Engineer: The target is a PepSY domain-containing protein: MKLTPLLLLIPLLSGAALADPQCTQADKSKWMSEADAQQQIKAMGYDIKKFKVTKTNCYEIYGWDKEKRKVEIYFDPTDLKKVKEEIDE

The starting design is a nanobody: EVQLVESGGRLVRTGGSLRLSCAASGSTSSINFVGWFRQAPGKEREVVALINLKSGVTWHADFVKGRFTISRDNAKNTVYLQMNSLKPEDTAVYYCAAFVLASNKRYWGQGTQVTVSS

Folding the sequences together gives this model.
């Protein structure tokens, strides 16, 4: 029966858990607006290709850093601290 | 529309402290956020810290985290950069910039020189 391998794979389903980090539990009234956040992220030196709000309460970007490397970054919407950053060489 | 004047840059020793000021005038109520930037000779200008004047939220670059603090005094239309534990690599011209989202414009100050000696 493959149910035992599926149960052993539940911890290995961390690939889905690797998708999005949890950023904040703060009420949305404490969040920087999406327009302000995007401009401030650009001021940090990023070129934004795509911006989205995740189900885990992050502002996520796909884009490029100032060295023209492709990046995927999750920001805490209350203070724009980087919670997770992936750089594609 | 917006004018910015930096002050406070000078020569200090390694480990020393310095406070920079960015005084804003003109259409100051239109400013969304203010940033401190620095440029060392032969290097690109880099962001040091940002403050959102609407929310009060601050951001600091990793290379200054725990050493520099951006703050504001709304009554004086002034933004500060408190610089502690200064290192020779902090030597640069420091600029403030104001960002106005409604017009998508940036305004720069003239810069103030900070020199950190060993």

How does it sit?

Analyst: Every structure and outcome here is computed, not measured. Numbering runs sequentially along each chain. The binder covers a target helix, with F33 in CDR1 against target Q39, Q40 and A43. In CDR3, F99 meets target A43, and L101 meets D36 and Q39. In CDR2, N52 hydrogen-bonds to target D36, while L50 and W59 join framework V47 around target M44.

Engineer: Binder L101 rests on target D36 and Q39. Does L101T at least match the start?

Analyst: Yes, it is predicted to surpass it. T101 touches target A35 and hydrogen-bonds to D36, and binder N104 gains a hydrogen bond to Q39. A small hydroxyl probably suits the acidic D36 better than leucine does. L101T carries forward.

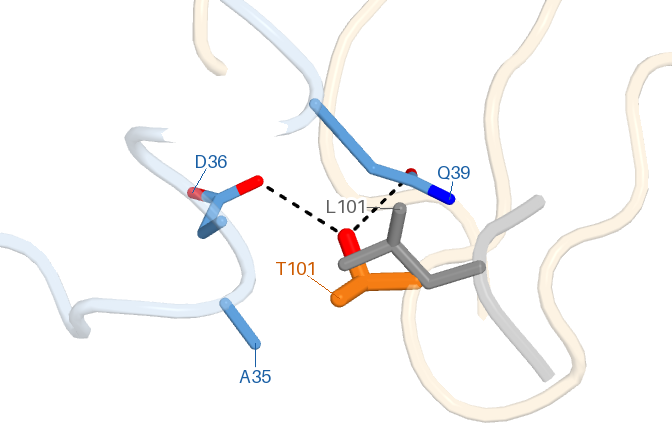
L101T beside target A35, D36 and Q39, with the old side chain gray, the new orange and target residues blue. Each close-up shows one of several predicted models, with close polar atoms joined by dashes; the text counts only contacts that most of the models share.

Engineer: Binder L50 lies against target A43 and M44. Would L50V bind any differently from the best design so far?

Analyst: Yes, far more weakly in the prediction, with no reliable placement. Valine may be too short to reach that nonpolar patch.

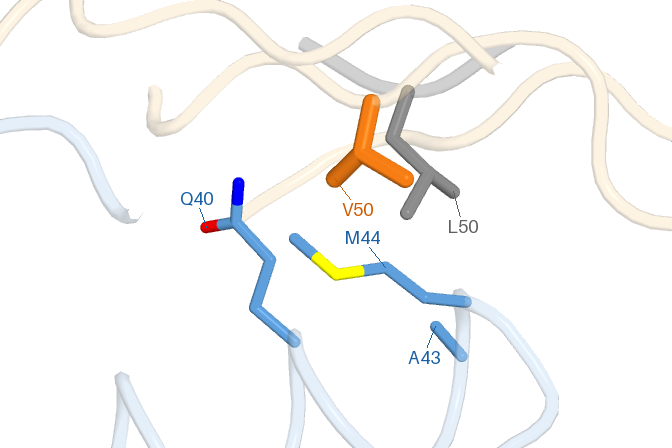
L50V beside target Q40, A43 and M44.

Engineer: Binder F99 touches target A43, and N104 bonds to target Q39. Do F99S and N104Y together enhance binding?

Analyst: No, predicted binding is greatly diminished, and no clear pose emerges. Losing either contact could be responsible.

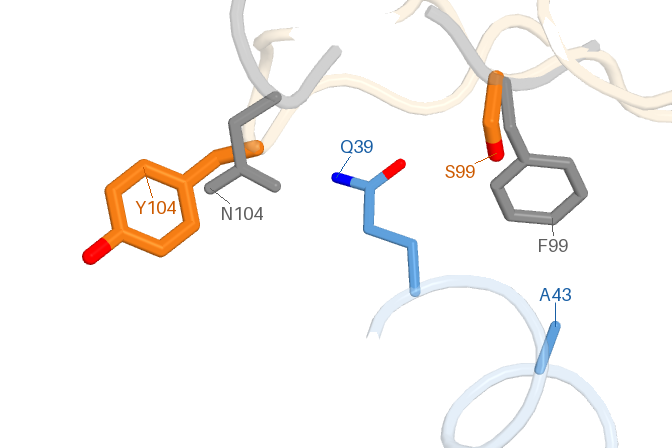
F99S and N104Y overlaid on the earlier pose, near target Q39 and A43.

Engineer: Binder W59 leans on target M44. Is the W59S mutant stronger?

Analyst: No, it is predicted to bind about as well. Serine only grazes M44, suggesting the large ring contributes little here. W59 stays.

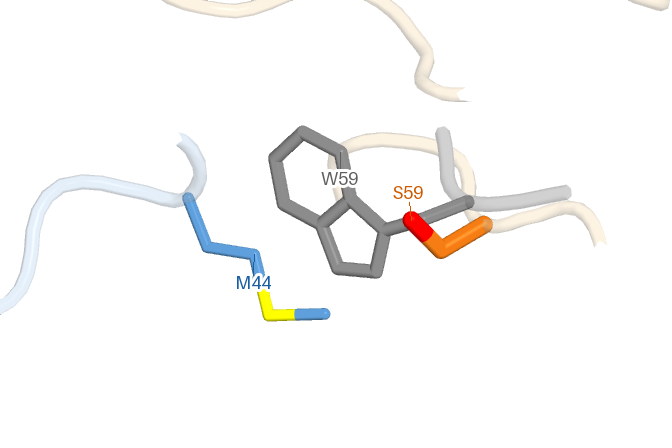
W59S beside target M44.

Engineer: Binder T101 touches target A35 and bonds to D36. Does T101V gain or lose affinity?

Analyst: It loses a great deal of predicted affinity and has no dependable pose. Valine has nearly threonine's shape but lacks the hydroxyl, which points to the D36 bond.

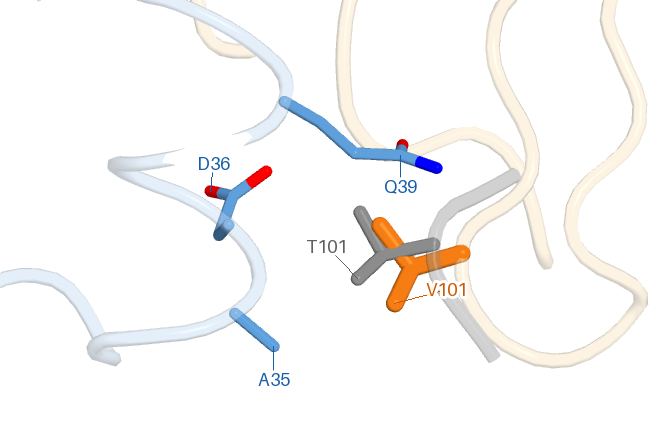
T101V overlaid on the earlier pose, near target A35, D36 and Q39.

Engineer: Should I expect T101H, at that same contact, to leave binding intact?

Analyst: Expect a large change for the worse, with no settled placement. Histidine can hydrogen-bond, but its ring may not fit where threonine does.

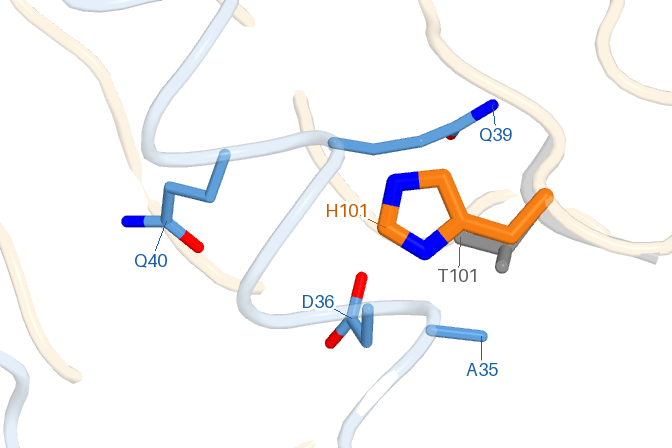
T101H overlaid on the earlier pose, near target A35, D36, Q39 and Q40.

Engineer: Binder F33 covers target Q39, Q40 and A43. Is F33Y at least as good as the best design so far?

Analyst: No, it is predicted to fall far short, and its pose is uncertain. The added hydroxyl may crowd the helix.

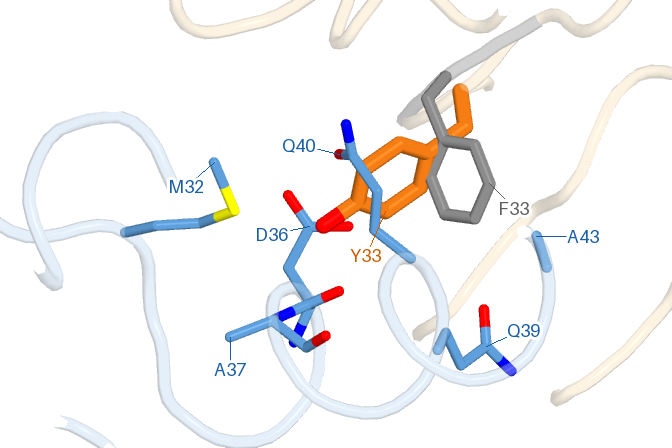
F33Y overlaid on the earlier pose, near target M32, D36, A37, Q39, Q40 and A43.

Engineer: Would T101N, replacing the threonine bonded to target D36, bind any differently?

Analyst: Yes, modelled binding is much weaker, with no convincing pose. Polarity alone seems insufficient, perhaps because the amide sits farther out than threonine's hydroxyl.

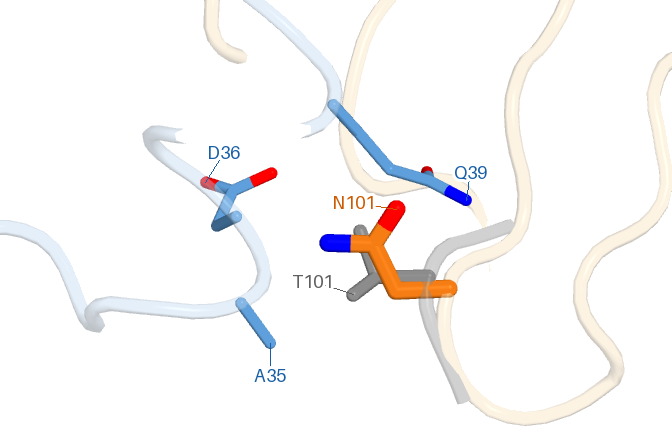
T101N overlaid on the earlier pose, near target A35, D36 and Q39.

Engineer: Is binding enhanced by T101R, at the same spot by target A35 and D36?

Analyst: No, it is diminished in the prediction. R101 forms a salt bridge with target D36 and touches Q39, but the charge pairing apparently cannot replace threonine's compact fit.

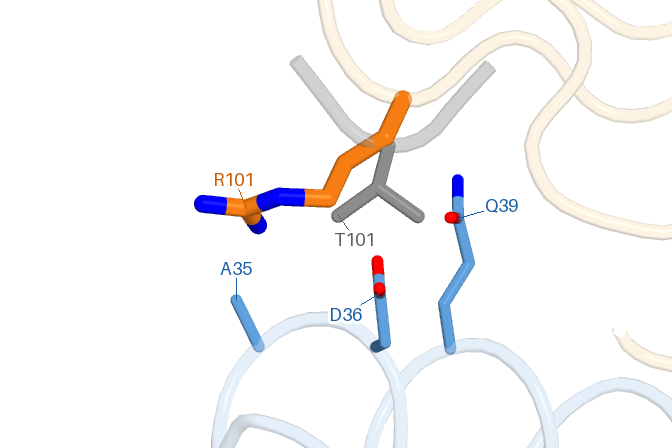
T101R beside target A35, D36 and Q39.

Engineer: Binder N32, in CDR1, rests against target D36. Is N32Y a stronger binder?

Analyst: No, it is predicted to be weaker. Y32 still touches D36, but despite gains elsewhere, binder T101 loses its contacts with A35 and D36. The ring may displace it.

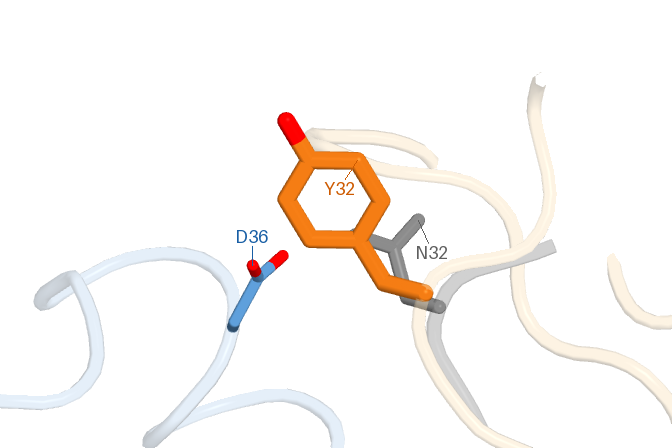
N32Y beside target D36.

Engineer: F99H changes the binder's ring on target A43. Does affinity rise or fall?

Analyst: Computed affinity falls sharply, and the binder cannot be placed reliably. Histidine is probably too polar a partner for alanine's methyl group.

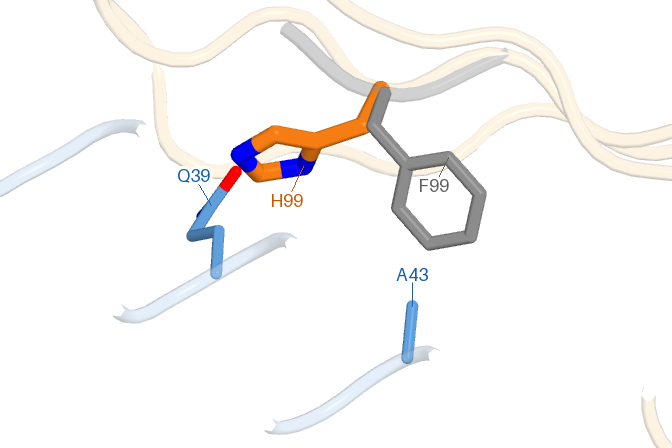
F99H overlaid on the earlier pose, near target Q39 and A43.

Engineer: F33L replaces the ring over target Q39, Q40 and A43. Should I expect binding to change?

Analyst: Expect a change for the better. L33 keeps target Q39 and Q40, and binder F99 gains contact with Q39 as N104 loses its bond there. A smaller nonpolar side chain may sit more easily against the helix. F33L carries forward.

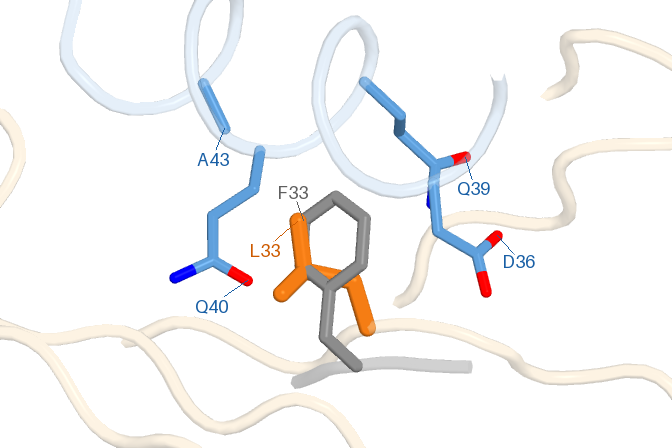
F33L beside target D36, Q39, Q40 and A43.

Engineer: Binder W59 touches target M44, while T101 touches target A35 and now bonds to both D36 and Q39. Does W59V with T101M at least equal the best design so far?

Analyst: No, the prediction puts it far below. V59 keeps M44, and M101 touches threonine's partners without the hydrogen bonds. Binder N32 also loses a bond to D36. Since W59S is tolerated, T101M is the likelier cause, though this mutant doesn't isolate it.

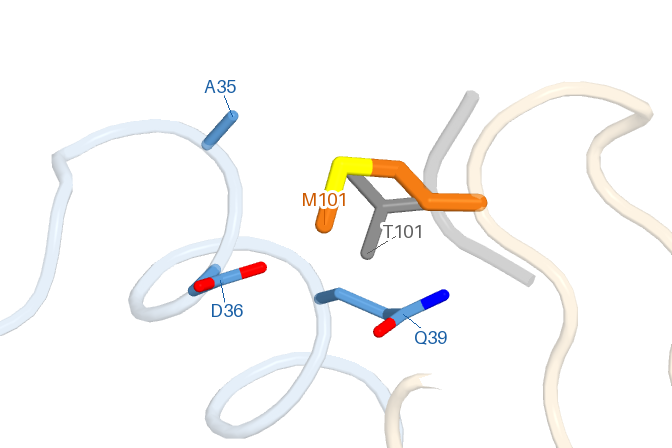
T101M beside target A35, D36 and Q39.

Engineer: Binder K54, in CDR2, only brushes target D36. Would K54N make any difference?

Analyst: Yes, it is predicted to bind far more weakly, without a trustworthy pose. So slight a contact doesn't explain that.

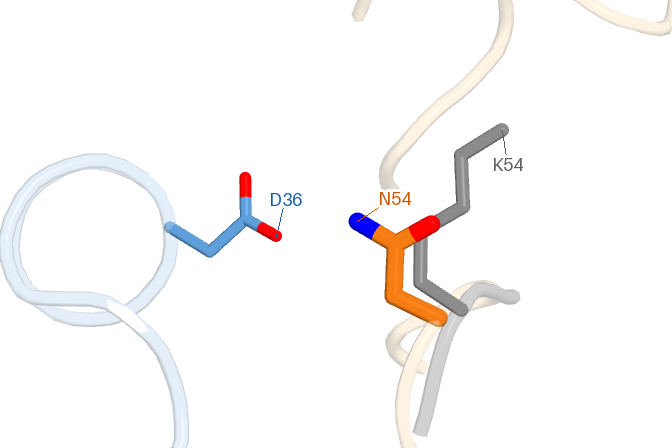
K54N overlaid on the earlier pose, near target D36.

Engineer: Binder V57, in CDR2, meets target loop residues M32 and D79, and T101 bonds to target D36 and Q39. Do V57R and T101L enhance binding?

Analyst: No, modelled binding is diminished. R57 only skims target K30, W31 and M32, L101 touches A35 and Q39 without hydrogen bonds, and binder L50 loses M44. Either mutation could be loosening the fit.

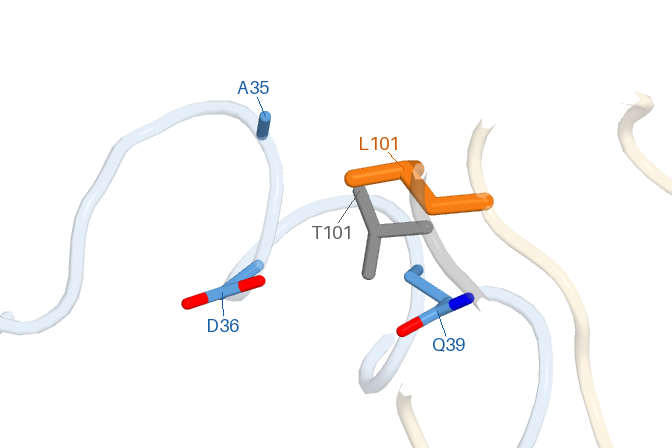
T101L beside target A35, D36 and Q39.

Engineer: K54G and V57T replace the lysine near target D36 and the valine on M32 and D79. Is that mutant stronger?

Analyst: Yes, it is predicted to be stronger, and the pose shifts. G54 makes no lasting contact, while T57 keeps M32 and hydrogen-bonds to D36. Binder N52 gains a bond to target Q39, though N32 loses its bond to D36. The hydroxyl may anchor CDR2, or glycine may let it bend, but neither effect is isolated. Both mutations carry forward.

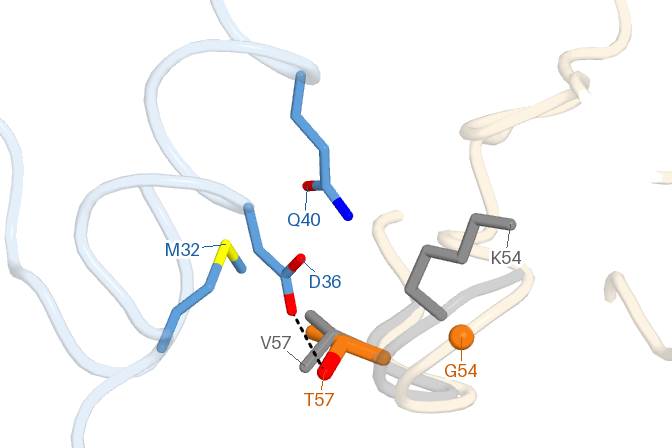
K54G and V57T near target M32, D36 and Q40, with the old binder overlaid on the new pose.

Engineer: Binder F99 still sits on target A43. Does F99K gain or lose affinity?

Analyst: It loses heavily in the prediction, leaving no clear pose. A charged side chain probably suits this nonpolar contact poorly.

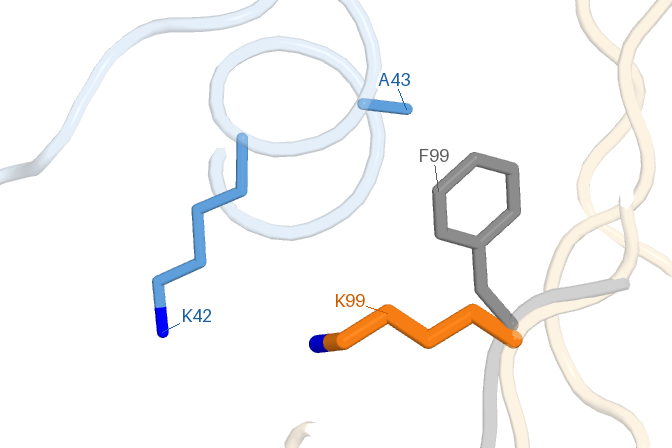
F99K overlaid on the earlier pose, near target K42 and A43.

Engineer: Which design ranks highest overall?

Analyst: The one with F33L, K54G, V57T and L101T, predicted to bind far better than the start: EVQLVESGGRLVRTGGSLRLSCAASGSTSSINLVGWFRQAPGKEREVVALINLGSGTTWHADFVKGRFTISRDNAKNTVYLQMNSLKPEDTAVYYCAAFVTASNKRYWGQGTQVTVSS

Its interface is modelled with confidence. Away from the helix, binder R45 makes a backbone hydrogen bond to target K66, and binder E44 lies near the like-charged target E67.

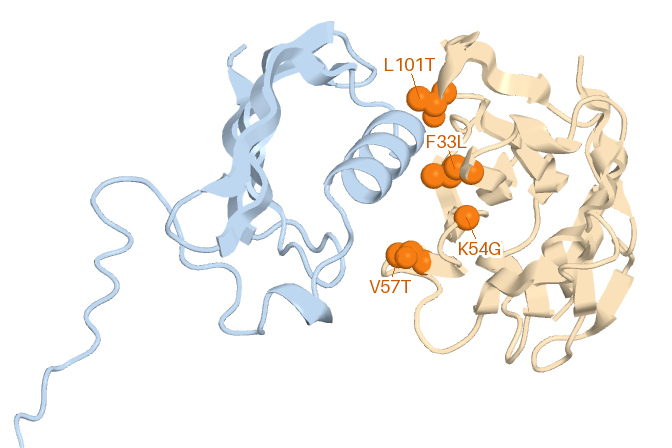
The final complex, with the target pale blue, the binder pale orange and side chains that differ from the start as orange spheres.

Engineer: What does this target want from a binder?

Analyst: The predictions favor compact hydrogen-bonding groups around target D36, supplied by binder N52, S55 and T57, with N52 also bonding to Q39 and Q40. Threonine is the preferred residue among those tried at 101, although it is not among the final model's contacts.

Along the rest of the helix, they favor nonpolar side chains of the right size: binder L33 on target Q39 and Q40, L50 on Q40, A43 and M44, and F99 on A43. Binder position 59 appears more forgiving. They disfavor shortening L50, polar or charged residues at 99, tyrosine at 32 or 33, and asparagine at 54.